# Side-chain replacements in a minibinder against a GGDEF domain-containing protein

The starting design is a 67-residue helical minibinder, modelled against a GGDEF domain-containing protein from unclassified Candidatus Rokubacteria.

Target sequence: MRYVVSLVCLGIDETGRAAWPASELAQRVAPSIRATDAISARNGDCITMLLVDAEDTNLPTIMDRLTPGLEGIPWSAGGACYPKTAANADELLKQAETMMARAKVDGGRRFYLPA

Starting design: MDKYKFYRKQVEKGGVDKKLAKKALKLLDKVEKGEASEDEVFDFVITLLKVLIQILAQGIPLEAFYN

Binder helix 3 lies across the target's strands and an adjoining helix, covering a largely nonpolar surface that includes target V5, L7, L50, Y82, A89 and L93. Binder helix 1 meets the target loop around T36, and the binder's C-terminal tail reaches target R2, Y3, T36 and D53. All structures and changes in binding are computational predictions, not laboratory measurements. Each candidate is made from the running best and compared with it.

## The tail and the middle of helix 3

E63S replaces a tail glutamate that has no stable contact with the target. The candidate outperforms the starting design in silico and becomes the running best. The serine only grazes target R2, so the contacts offer little explanation for the gain.

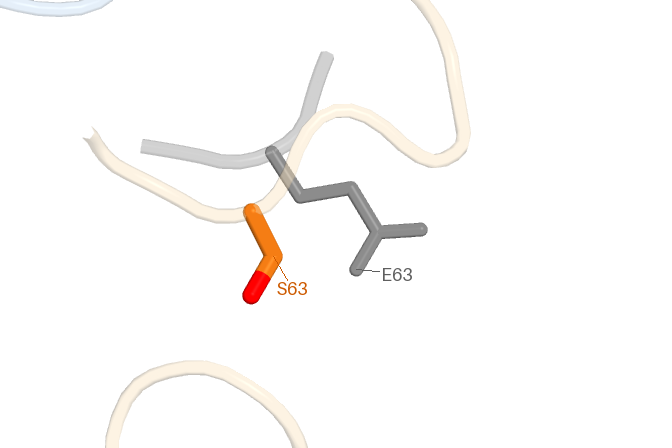
Close-up of E63S, with the old side chain gray and the new one orange; target residues, blue in close-ups, are too distant to appear here. The close-ups each come from a single predicted structure, whose polar contacts are dashed; a bond that most other predictions lack is treated as absent in the text.

K50V/A64L changes a helix 3 lysine that rests on target A89 and a tail alanine that lies against target R2. The pair is predicted to weaken binding and is set aside. Binder V50 scarcely reaches target A89, binder L64 has no steady partner, and the hydrogen bond between the backbones of binder L62 and target R2 is lost. Either replacement could be responsible, since both give up contact.

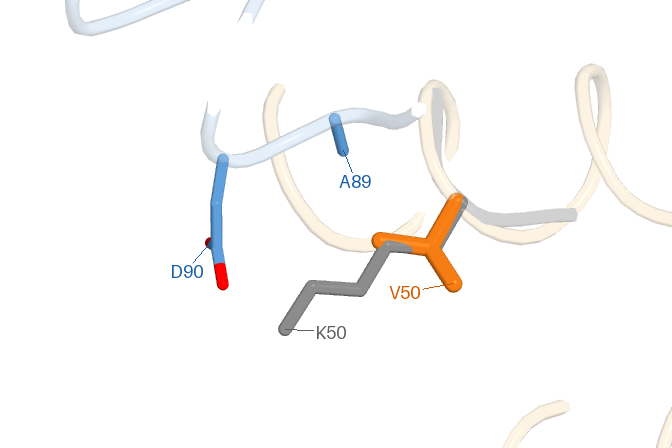
K50V beside target A89 and D90.

## Helix 1 and the target loop

F6Q replaces a phenylalanine whose ring contacts target T36 and V52. This candidate underperforms in silico, and F6 stays. The glutamine brushes target T36 and leaves target V52, suggesting that a flexible polar side chain covers this patch less well than a ring.

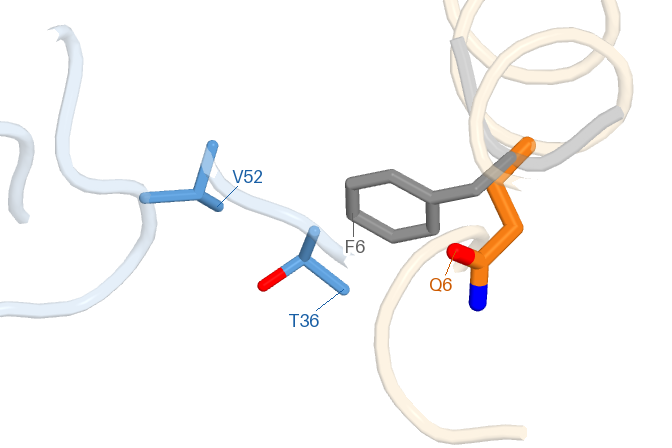
F6Q with target T36 and V52.

Y7N alters the neighboring tyrosine, which leans on target T36 and hydrogen-bonds to the backbone of target T36, D37 and A38. Predicted binding weakens, and the replacement is dropped. The asparagine, probably too short to reach that backbone, makes no lasting contact. Binder F6 also loses target T36 and V52, and new contacts from binder Y4, L62 and Y66 apparently do not compensate.

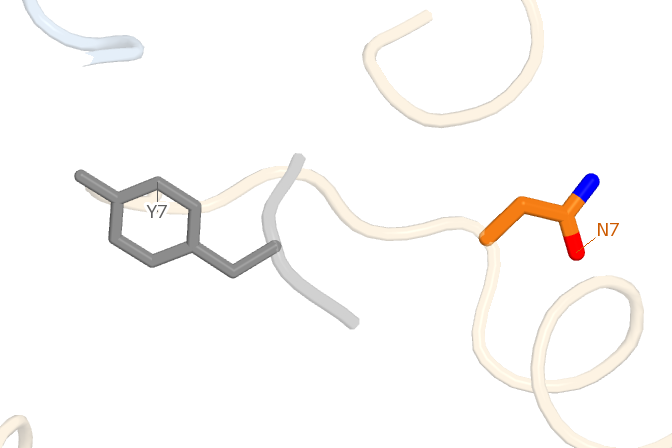
Y7N, with the old binder superimposed on the new pose and no target residue near enough to draw.

## Helix 3 and the tail

F42Y adds a hydroxyl to a helix 3 ring that sits against target S40, R42 and T48. Predicted binding is essentially unchanged, so the running best keeps F42. The tyrosine retains target S40 and R42 but not T48. Elsewhere, binder L52, L56 and L62 gain nonpolar contacts, while L62 loses its backbone pairing with target R2; these changes may offset one another.

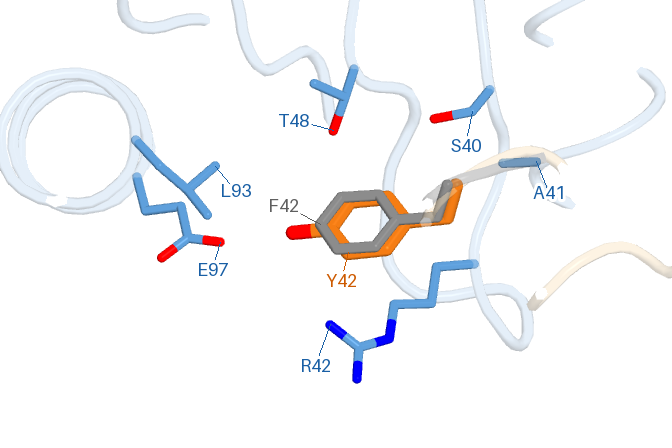
F42Y among target S40, R42, T48 and L93.

L49R/L62I replaces two leucines. Binder L49 nestles among target V5, L7, L50, A89 and L92, and binder L62 hydrogen-bonds through its backbone to target R2. The candidate underperforms by a wide margin in silico and is discarded. It cannot be placed reliably on the target, so its contacts are unknown. A charge forced into a hydrophobic pocket is the likely cause, although L49R is not tested alone.

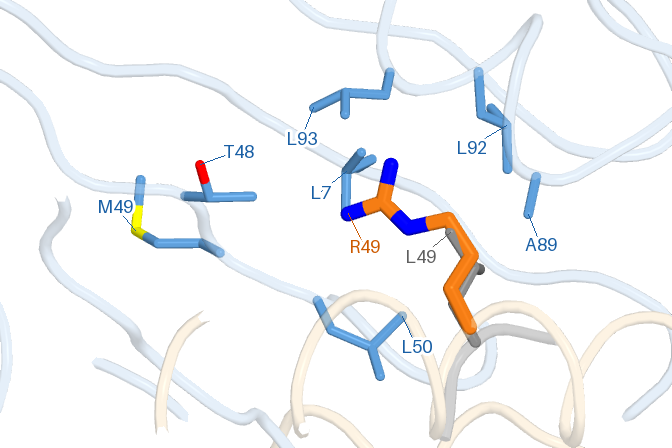
L49R, overlaid on the earlier design's pose, with target L7, L50, A89 and L92.

S63Y puts a large ring in place of the serine that grazes target R2. It is predicted to weaken binding, and S63 is retained. The tyrosine finds no consistent partner. Serine fares better than both glutamate and tyrosine, which may reflect a preference for a small residue in this loop, but the contacts do not establish why.

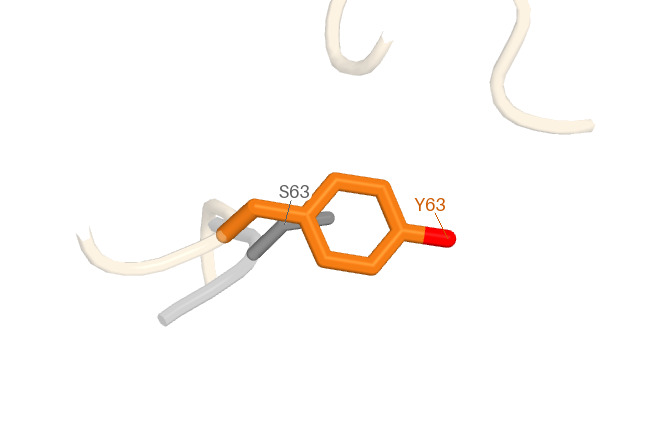
S63Y, with no target residue within drawing distance.

## The N-terminus and the start of helix 3

M1F replaces the binder's first residue, a methionine with no settled target contact. The replacement is predicted to strengthen binding and joins E63S in the running best. The ring lies on target A35 and T36, and binder K3 gains a hydrogen bond to the backbone of target D37. Binder L52 and L56 pick up target L50 and V5, respectively, although binder L62 loses its backbone pairing with target R2. A flat, rigid side chain plausibly anchors a loose chain end to the target loop.

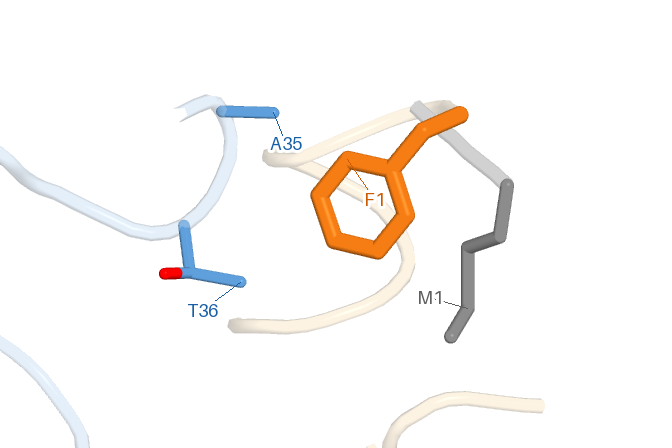
M1F next to target A35 and T36.

E38D shortens a glutamate that lightly contacts target A41, N43 and G44. The candidate performs about as well as the running best in silico and is not adopted. The aspartate skims only target A41. With the charge preserved at a peripheral site, there is probably little to gain or lose.

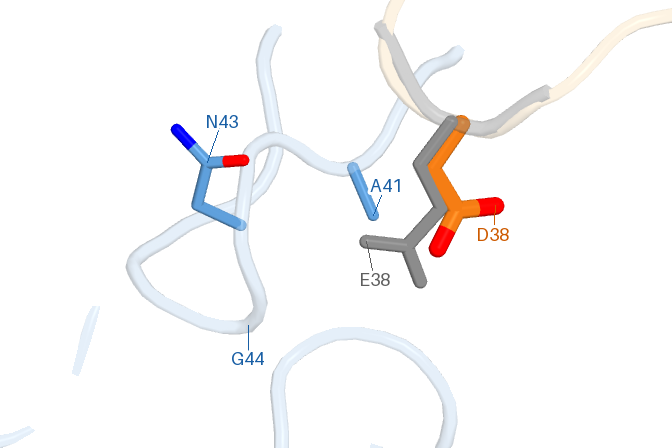
E38D near target A41, N43 and G44.

## The target's strands and flanking loops

F6Y/L52M changes the helix 1 ring on target T36 and V52, together with a helix 3 leucine on target L50. This candidate outperforms the running best in silico, and both replacements are carried forward. Binder M52 spans target L50 and V52, while binder Y6 keeps only target T36, and binder Y7 loses its hydrogen bond to target A38. The longer methionine may fit the nonpolar strand surface better, but neither replacement can be credited separately.

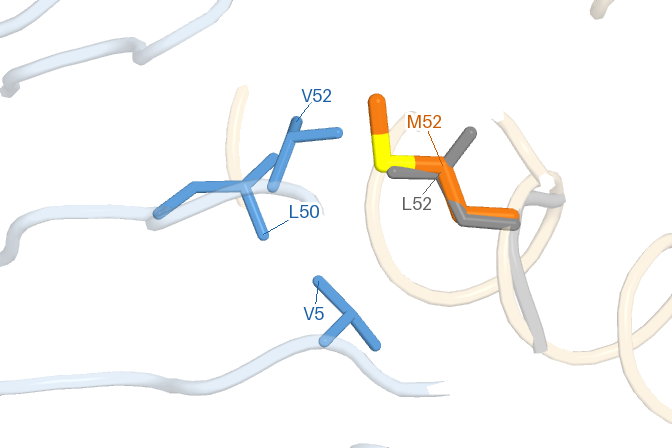
L52M with target V5, L50 and V52.

F1V/L56N replaces the ring on target A35 and T36 and a leucine that contacts target Y3, V4, V5 and Y82. Predicted binding is much weaker, and neither replacement is kept. Binder V1 has no stable contact, and binder K3 loses its bond to target D37. Binder N56 forms hydrogen bonds with target R2 and Y3 and still meets target Y3 and Y82, but leaves the two valines. The new polar bonds seem not to repay the nonpolar contact lost across the two sites.

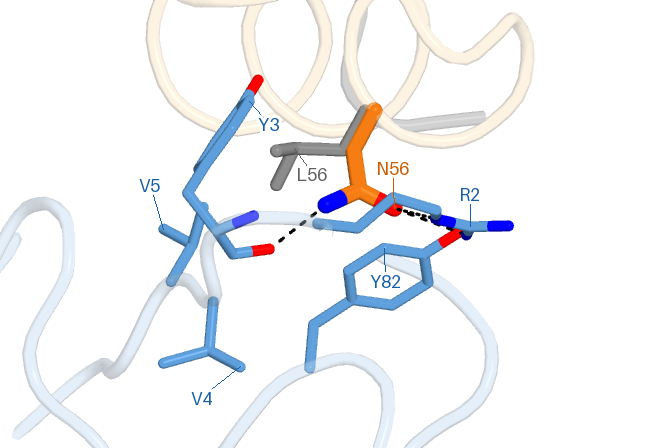
L56N with target R2, Y3, V4, V5 and Y82.

F42M/G59Y alters the phenylalanine now touching target S40, R42, T48 and L93, and a loop glycine in faint contact with target Y3. In silico, the pair falls far below the running best, which stands. Binder M42 keeps the same neighbors and adds a backbone hydrogen bond to target S40. Binder Y59 settles on target Y3, and binder D39 forms a salt bridge with target R42. However, binder P61 loses target M1 and Y3, and binder M52 loses target L50. Replacing the flexible glycine may reshape the tail, though loss of the ring at position 42 could also matter.

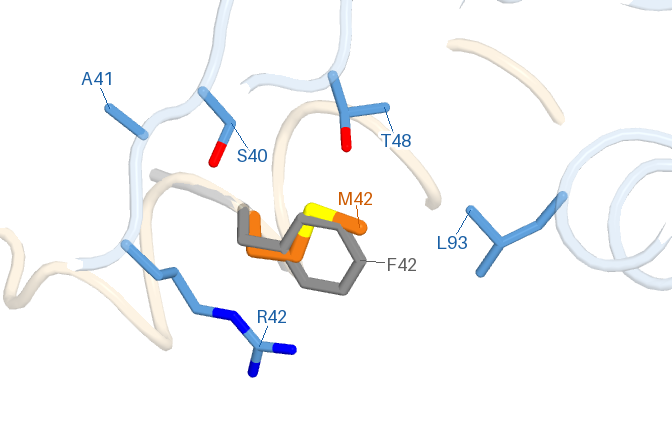
F42M among target S40, R42, T48 and L93.

I53V/L62A trims an isoleucine that contacts target Y82, N88 and A89, and a tail leucine now resting on target V52. The candidate underperforms in silico and is not retained. Binder V53 reaches only target Y82, binder A62 has no steady contact, and binder Y66 slips off target T36. Reduced nonpolar coverage at either site may account for the result.

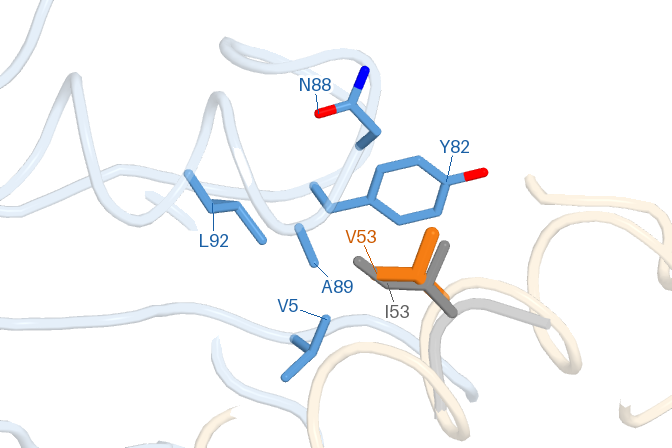
I53V with target V5, Y82, N88, A89 and L92.

F42W enlarges the ring that lies against target S40, R42, T48 and L93. It is predicted to weaken binding greatly, so F42 remains. The tryptophan hydrogen-bonds through its backbone to target S40 but no longer packs against it. Binder I46 loses target L93, and the more distant binder K3 and Y66 lose contacts with the target loop. Because tyrosine is tolerated here, the bulkier indole may exceed the available room and shift the binder.

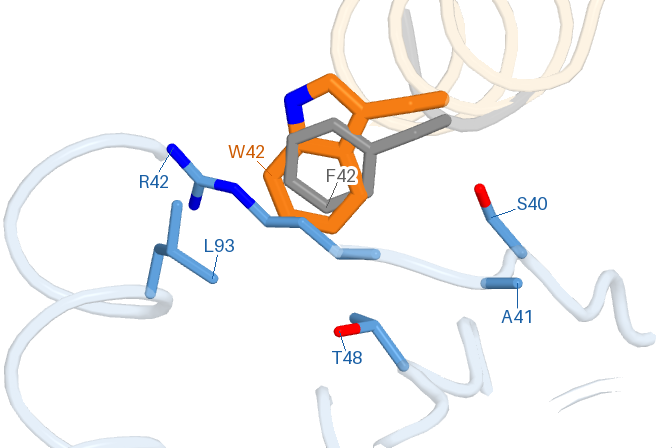
F42W among target S40, R42, T48 and L93.

L48Q exchanges a helix 3 leucine on target L50 for a polar residue of similar size. The candidate underperforms sharply in silico and is dropped. The glutamine still touches target L50, but binder F1 and Y6 lose contact with target T36, and binder Y7 loses its hydrogen bond to that residue. An amide is probably a poor match for this nonpolar surface, and the disturbance appears to spread to helix 1.

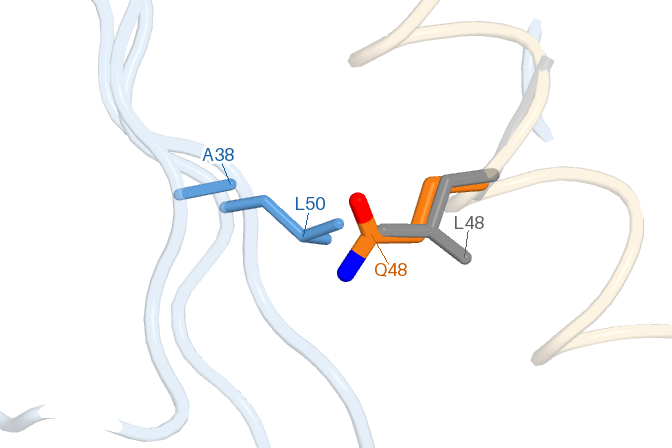
L48Q beside target A38 and L50.

F1L substitutes an aliphatic side chain for the ring on target A35 and T36. A large loss of binding is predicted, and F1 is kept. The leucine makes no persistent contact, and binder K3, M52 and L62 lose target D37, L50 and V52, respectively. Methionine, valine and leucine all fail to settle here, suggesting that ring shape matters beyond hydrophobicity alone.

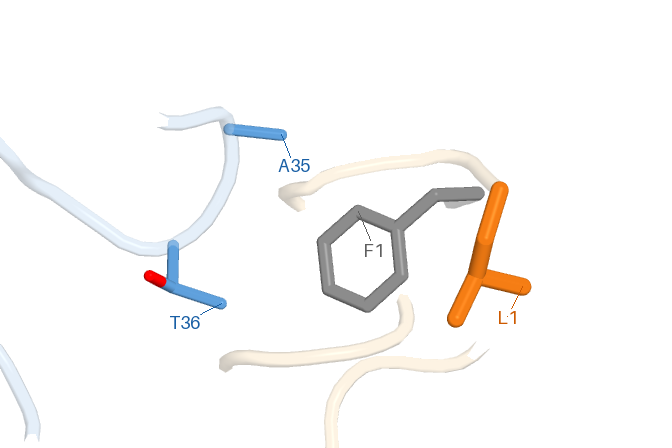
F1L next to target A35 and T36.

## The whole interface

The best design overall carries M1F/F6Y/L52M/E63S. It far outperforms the starting design in silico, and its interface is predicted with confidence.

Final design: FDKYKYYRKQVEKGGVDKKLAKKALKLLDKVEKGEASEDEVFDFVITLLKVMIQILAQGIPLSAFYN

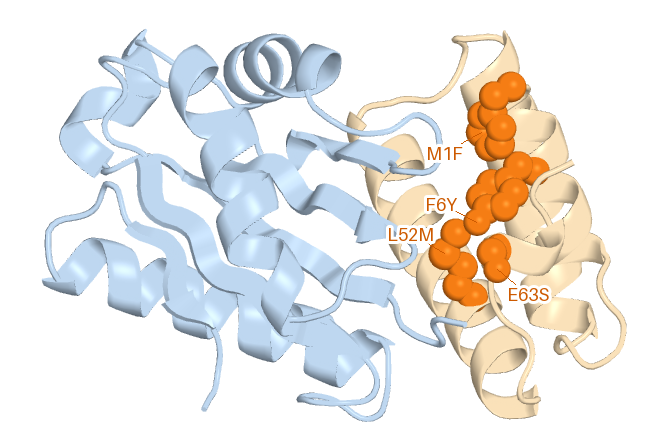
The final complex, with the target pale blue, the binder pale orange and the side chains that differ from the start as orange spheres.

The predictions favor a continuous hydrophobic face on binder helix 3. Binder L49 fills the pocket between the target's strands and helix, binder L48 and M52 cover target L50, and binder I53 and L56 extend the contact toward target Y82. Binder position 42 suits a single aromatic ring, either phenylalanine or tyrosine.

At the target loop around T36, the predictions favor aromatic binder residues: phenylalanine at position 1, a ring at position 6, and a tyrosine at position 7 that reaches the target backbone. In the binder's tail, serine is the best of the residues tried at position 63.

Single replacements argue against glutamine at binder positions 6 and 48, asparagine at 7, leucine at 1, tryptophan at 42 and tyrosine at 63. Paired replacements argue, less firmly, against a charge at 49, a polar residue at 56, a bulky one at 59, and shorter side chains at 53 and 62. Added hydrogen bonds or salt bridges are not expected to improve binding when they come at the cost of the nonpolar fit.